# Editing an antibody against a DksA/TraR zinc finger protein

The target was a DksA/TraR C4-type zinc finger domain protein from Candidatus Moranbacteria: METKKLEELKKSLQEEKKDLEENLKKIAKPINIQEGDYETSFEDIGTDKNDSATEVDQYTQNLSVESSLEKKLQNVLDALEKIEKGNYGKCEKCGKDIPLERLVANPSARICMDCS

The starting binder was an antibody Fv with heavy and light variable domains: VH: EVQLVESGGGLVQPGGSLKLSCAASGFTFSDEWMNWVRQAPGKGLEWVARIRDEEDGYDTYYADSVKDRFTISRDDSKNTAYLQMNNLKTEDTAVYYCARTRLLLPPDSGYWGQGTLVTVSS VL: QTVVTQEPSLTVSPGGTVTLTCGSSTGALTDGYRVNWVQQKPGQAPRGLIGSLGVRASGTPARFSGSLLGGKAALTLSGVQPEDEAEYYCLLRRIDYSVFGGGTKLTVL

The two are predicted to dock like this:
């Protein structure tokens, strides 16, 4: 894969990561993070406690959406890890190259079309 | 209520085989990645295997210590994960837990089953 | 082979503060997506304690917090209680494997 195309796909994955993190901040429960050397992926998820019946109902409905967003984020993080390791764009089942057009359409694709 | 119930443990001789089951309820099993984790008597936790979901082609991953001897599988229609253990060795003696893995821990993901004991001894 | 290292044991007084660390042999931990914490009390099955980004599992008291500290994952207990005496494992998750640390035995005296 050309270095220029790989950098474009990496940028697309980083943008998708950012969007998914923003969406998760809106619905995920807060965390506490105290880290001077590590700045952004933890600090923007706050902690609130709320006993409202309406918020309990919203939380229950949001669990299914949260799970879907988590899976998407995991796939994006996996793709970025593969770029770091130098094995991005290989089908995890057969080892053949994933077609560039598939990666352009879905940068976090793990499997070629023949193995799906 | 989320539940994970392991079964199929027992006493087996070295070189033998055993198949463990993990019955799941209280969550959408087909959406989750499933893992086996073991703990030898008096020792720490050791991750054994993971199986991903159907969307990911049911990809499997193994610790080096069990690779080529153990096979993880799942049947989404039965909400059950399995661990086929072949060519068992005395060092495989442990309590075997199944657990699901999430990127963020939802309220129900902190639960593990009570485990099933596998003893490999002459 | 990735090795995940934790302090073998730590002691803390009730009401005190203690920080457990988790380091990887492959280099500094730079994001919290890959590290979970698991608690195991004597004679009990393990339970998930802290997930990715330091998110508490249901039933995890607020005195437990997860963070990254100087390239290691850290679990901080503030206002330690006697019931916190347990073994604490970190779990490093990767695409094709996971690795537990050796565990830290926390004694509350």
């Amino acid at each position: 894969m050309e270095t220029k195309k790989l950098e474009e796909l990496k940028k697309s994955l980083q943008e998708e990561k950012k969007d998914l993190e923003e969406n998760l901040k809106k619905i995920a429960k807060p965390i506490n993070i105290q880290e001077g050397d590590y700045e952004t992926s933890f600090e923007d998820i706050g902690t609130d406690k709320n006993d409202s019946a309406t918020e309990v109902d919203q939380y229950t409905q949001n669990l299914s959406v949260e799970s879907s967003l988590e899976k998407k984020l995991q796939n994006v993080l996996d793709a970025l890890e593969k770029i770091e390791k130098g094995n991005y764009g290989k089908c995890e089942k057969c080892g053949k190259d994933i077609p560039l057009e598939r990666l352009v359409a879905n940068p976090s694709a793990r499997i070629c079309m023949d193995c799906s | 209520e989320v539940q994970l119930v392991e079964s199929g443990g027992g006493l087996v001789q070295p070189g033998g085989s055993l198949k463990l089951s993990c019955a799941a309820s209280g969550f959408t099993f087909s959406d989750e990645w499933m893992n086996w984790v073991r703990q030898a008597p008096g020792k720490g936790l050791e991750w054994v295997a993971r199986i991903r979901d159907e969307e990911d082609g049911y990809d499997t991953y193994y610790a080096d210590s069990v690779k080529d001897r153990f096979t993880i599988s799942r049947d989404d229609s039965k909400n059950t994960a399995y661990l086929q253990m072949n060519n068992l060795k005395t060092e495989d003696t442990a309590v075997y837990y199944c657990a699901r893995t999430r990127l963020l821990l939802p309220p129900d993901s902190g639960y593990w089953g009570q485990g099933t004991l596998v003893t490999v001894s002459s | 082979q990735t090795v995940v290292t934790q302090e073998p044991s730590l002691t803390v007084s009730p009401g005190g503060t203690v920080t457990l660390t988790c380091g990887s042999s492959t280099g500094a931990l730079t994001d919290g997506y890959r590290v979970n914490w698991v608690q195991q009390k004597p004679g009990q099955a393990p339970r998930g304690l802290i997930g990715s980004l330091g998110v508490r599992a249901s039933g995890t008291p607020a005195r437990f917090s997860g963070s990254l500290l100087g390239g290691k994952a850290a679990l901080t207990l503030s206002g330690v209680q006697p019931e916190d005496e347990a073994e604490y494992y970190c779990l490093l998750r990767r695409i094709d494997y996971s690795v537990f640390g050796g565990g830290t035995k926390l004694t509350v005296l």

Numbering runs sequentially along each chain. Antibody residues are labelled heavy or light, and all others belong to the target. Every structure and binding effect here was computed, and none was measured.

The site was a mostly helical, highly charged surface. Acidic E70, D78 and E81 lay along a stretch that also carried basic K71, polar Q74 and N75, and nonpolar L73 and L77. K17 and E21 lay nearby, while loops supplied E92 and R110.

## 1. Heavy position 52

Changing R to Y at heavy position 52, in CDR-H2, gave a design that ranked worse than the start. The arginine had formed a salt bridge with D78, despite sitting near the like charge of R110. With tyrosine, the antibody could not be placed reliably, so the loss of that bridge is only a plausible cause. The arginine stayed.

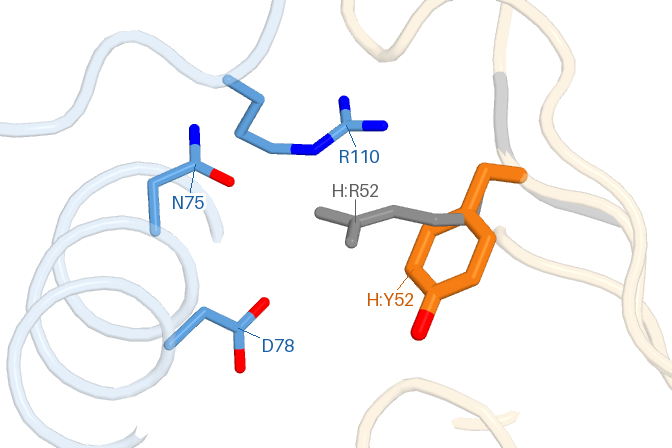
R (gray) to Y (orange) at heavy position 52, with the variant overlaid on the earlier pose beside target N75, D78 and R110 (blue). Only one of the repeated predictions is pictured each time, with dashes for its possible hydrogen bonds; the text goes by what most predictions agree on, which may be fewer bonds.

## 2. Light positions 32 and 56

With G to D at light position 32 (CDR-L1) and R to H at light position 56 (CDR-L2), computed binding went up. Neither new residue made a lasting contact, and of the old pair only the arginine had grazed the target, at N32.

The pose shifted, however. Heavy D56 gained a salt bridge to K71, and heavy L103 added a backbone hydrogen bond to E70 and contact with Q74. The benefit may therefore have been indirect. Both edits were carried forward.

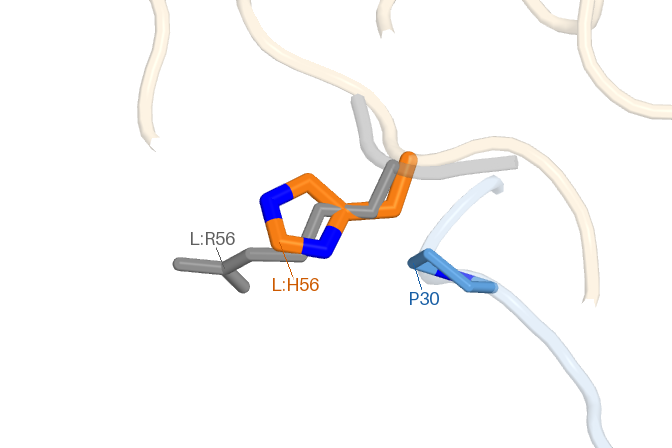
R to H at light position 56 near target P30, with the old binder overlaid on the new pose.

## 3. Heavy positions 55 and 102

This design paired E to Y at heavy position 55 (CDR-H2) with R to H at heavy position 102 (CDR-H3), and scored below the best design so far. The glutamate had rested against K71, whereas tyrosine found no regular partner. Histidine touched and hydrogen bonded to E70, but gave up the arginine's salt bridges to E66 and E70 and its hydrogen bond to S67.

Heavy D56 also lost its bridge to K71, and heavy L103 left L77. Poorer charge pairing probably contributed, though the two edits cannot be separated. Neither was kept.

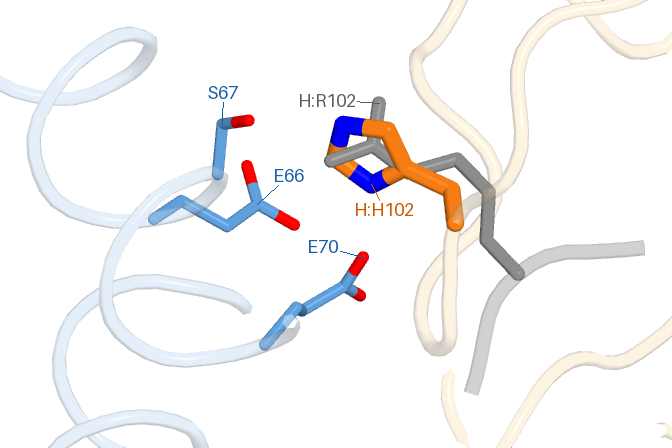
R to H at heavy position 102, with target E66, S67 and E70.

## 4. Heavy position 53

An edit of D to R at heavy position 53, in CDR-H2, ranked far worse. The aspartate had made a salt bridge with K71, and the variant had no trustworthy pose. Reversing the charge likely turned attraction to that lysine into repulsion. The aspartate remained.

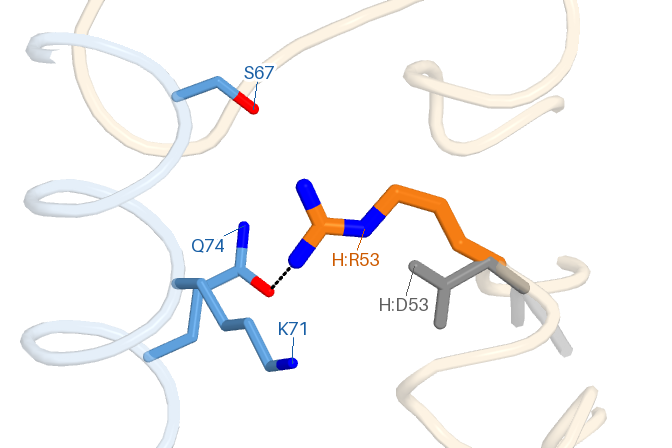
D to R at heavy position 53, with target S67, K71 and Q74.

## 5. Heavy positions 52 and 104

After R to E at heavy position 52 and L to I at heavy position 104 (CDR-H3), computed binding went down. The arginine had paired with D78, while the leucine had lain against L24 and E70 and made a backbone hydrogen bond to the latter.

The antibody now sat differently, with heavy E52 brushing K11 and heavy I104 against D19 and L20. An acid facing D78 may have disfavored the old pose, as might isoleucine's branching near the backbone. Both edits were dropped.

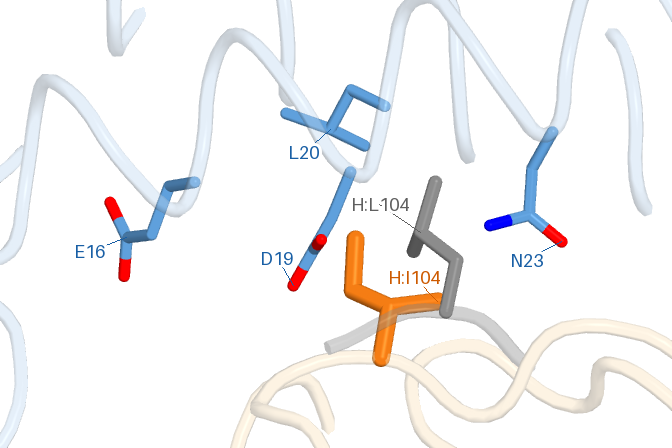
L to I at heavy position 104 near target E16, D19, L20 and N23, with the old binder overlaid on the new pose.

## 6. Heavy positions 33 and 56

Combining W to H at heavy position 33 (CDR-H1) with D to Y at heavy position 56 (CDR-H2) scored above the best design so far. Where tryptophan had leaned on Q74, histidine hydrogen bonded to it. Tyrosine traded the aspartate's bridge to K71 for a hydrogen bond to N75 and close contact with N75 and R110. Heavy E55 also gained a backbone hydrogen bond to R110.

Rings with polar groups plausibly suit these amide side chains, although either edit could have driven the gain. Both were kept.

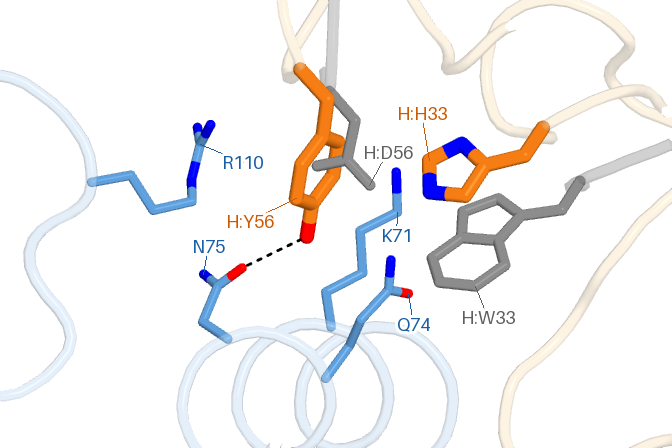
D to Y at heavy position 56 and W to H at heavy position 33, with target K71, Q74, N75 and R110.

## 7. Heavy position 59 and light position 95

Making D to R at heavy position 59 (CDR-H2) and I to Y at light position 95 (CDR-L3) left the ranking about the same. Arginine replaced an acid close to E92 and hydrogen bonded to that residue's backbone. Tyrosine preserved isoleucine's contacts with D78, E81 and K82, reached K85 and hydrogen bonded to N87.

The pose shifted, and the contacts do not explain why these apparent gains brought no benefit. Neither edit was retained.

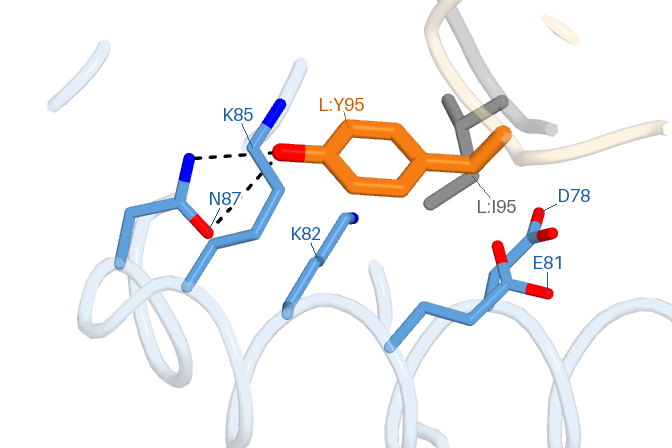
I to Y at light position 95, with target D78, E81, K82, K85 and N87.

## 8. Heavy position 103

With L to H at heavy position 103, in CDR-H3, the design ranked far better. Leucine had nestled among E70, L73, Q74 and L77, with a backbone hydrogen bond to E70. Histidine only skimmed E70 and Q74. Light D32 gained a hydrogen bond to Q14, but the contacts hardly account for so large a rise. This became the best design so far.

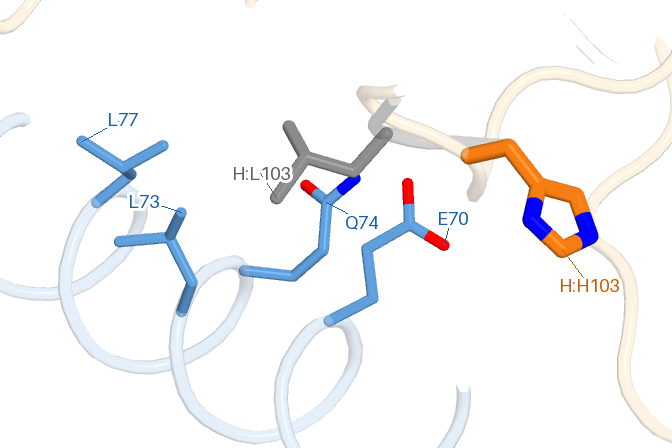
L to H at heavy position 103, with target E70, L73, Q74 and L77.

## 9. Light position 33

Swapping Y to H at light position 33, in CDR-L1, left computed binding roughly level. Tyrosine had hydrogen bonded to E84, which the shorter histidine scarcely reached. That bond apparently mattered little on its own. The tyrosine stayed.

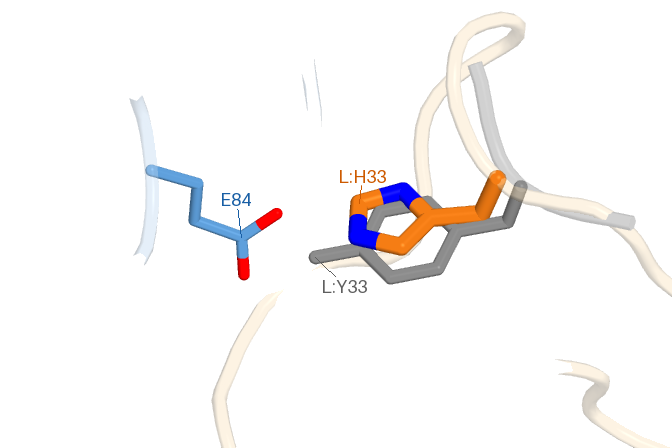
Y to H at light position 33, with target E84.

## 10. Heavy position 52

A design with R to L at heavy position 52 scored far below the best design so far. By now the arginine was bridging to E92, still near R110. Leucine cannot form such a pair, and no dependable pose emerged. Together with the tyrosine and glutamate designs, this suggested a need for positive charge here. The edit was discarded.

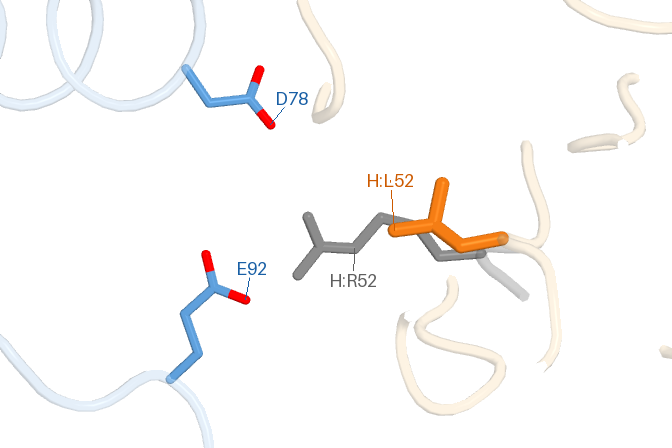
R to L at heavy position 52 near target D78 and E92, with the variant overlaid on the earlier pose.

## 11. Light position 56

Reverting H to R at light position 56 made little difference to the ranking. Histidine had no consistent partner, and arginine merely grazed N32 in a shifted pose. This hinted that light D32 mattered more in design 2, though the background had since changed. The histidine remained.

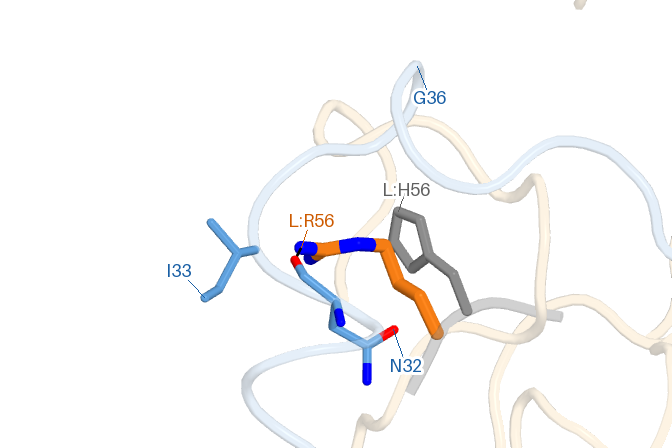
H to R at light position 56, with target N32, I33 and G36.

## 12. Heavy position 56

Following Y to K at heavy position 56, computed binding went down sharply. Lysine kept the hydrogen bond to N75 and the contact with R110, and added a salt bridge to D78. It also put its positive charge beside R110, while hydrogen bonds from heavy L104 to E70 and light D32 to Q14 disappeared.

A neutral ring probably makes a better neighbor for R110 than lysine does. The tyrosine was retained.

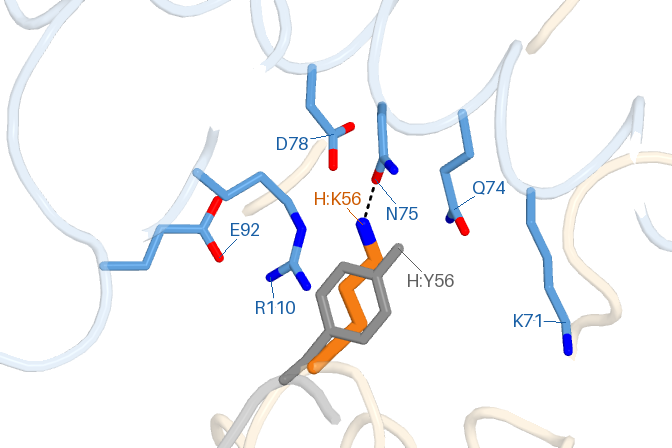
Y to K at heavy position 56, with target K71, Q74, N75, D78, E92 and R110.

## 13. Heavy position 103 and light position 56

Two reversions, H to L at heavy position 103 and H to R at light position 56, scored about level with the best design so far. Leucine recovered its contacts with E70, L73, Q74 and L77, and light position 56 stayed unengaged. Light V55 met A28, while heavy D31 lost a salt bridge to K71.

Design 8 would have suggested a large drop, and the contacts do not resolve the mismatch, so histidine's advantage at heavy position 103 is uncertain. Neither reversion was adopted.

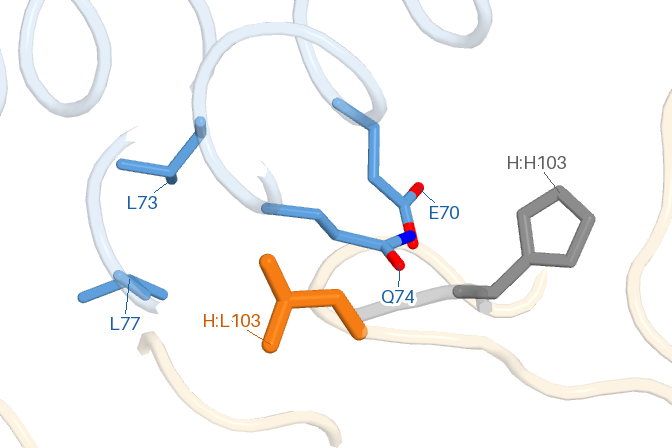
H to L at heavy position 103, with target E70, L73, Q74 and L77.

## 14. Light positions 32 and 95

Together, D to S at light position 32 and I to V at light position 95 ranked far worse. The aspartate had hydrogen bonded to Q14 and bridged to K17. In a shifted pose, serine instead lay against L80 and E81 and hydrogen bonded to E84. Valine held on to D78 and E81 but lost K82.

Light D31 also lost its bridge to K17, and light Y33 its bond to E84, though light T30 and light D31 made new hydrogen bonds. Losing the acidic grip on K17 is a likely cause, but the smaller valine may share responsibility. Both edits were dropped.

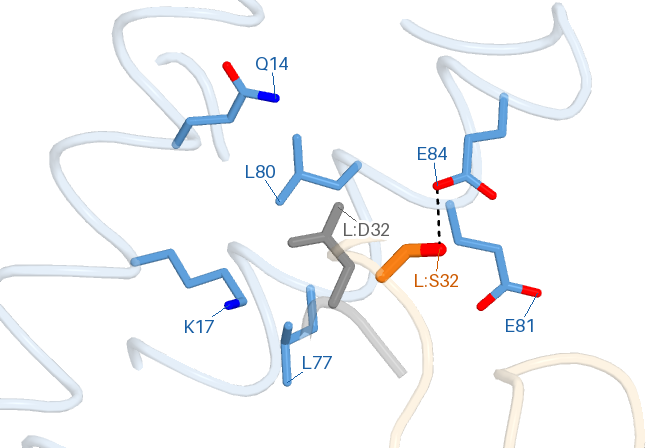
D to S at light position 32, with target Q14, K17, L77, L80, E81 and E84.

## The resulting antibody

Design 8 was the best overall and ranked far better than the start. It carried heavy H33, Y56 and H103 with light D32 and H56, and its interface was predicted with confidence.

Its sequence was: VH: EVQLVESGGGLVQPGGSLKLSCAASGFTFSDEHMNWVRQAPGKGLEWVARIRDEEYGYDTYYADSVKDRFTISRDDSKNTAYLQMNNLKTEDTAVYYCARTRHLLPPDSGYWGQGTLVTVSS VL: QTVVTQEPSLTVSPGGTVTLTCGSSTGALTDDYRVNWVQQKPGQAPRGLIGSLGVHASGTPARFSGSLLGGKAALTLSGVQPEDEAEYYCLLRRIDYSVFGGGTKLTVL

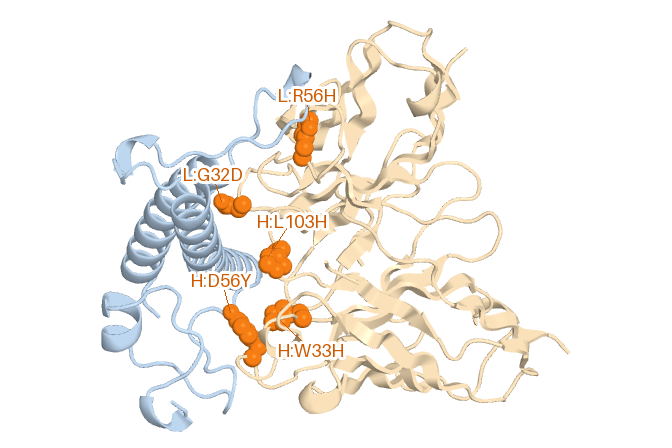
The whole final complex, with the target pale blue, the binder pale orange and side chains that differ from the start as orange spheres.

## What this target wants

The predictions favored charges matched to each patch of the site. On the heavy chain, that meant arginine at position 52 within reach of D78 or E92, and aspartates at positions 31 and 53 toward K71. Tyrosine suited heavy position 56, between N75 and R110, and heavy L104 held E70. Histidines at heavy positions 33 and 103 had less certain support, since the first was never tested alone and the second gave mixed results.

On the light chain, the favored design set aspartates at positions 31 and 32 against K17, and arginines at positions 34 and 94 against the acidic run of D78, E81 and E84. Light position 95 appeared to need enough bulk to reach K82, as isoleucine and tyrosine did.

The predictions argued against replacing heavy R52 or putting positive charge at heavy positions 53 or 56. Paired edits also cautioned against giving up the charges of heavy R102 and light D32. Extra contacts alone were a poor guide to better computed binding.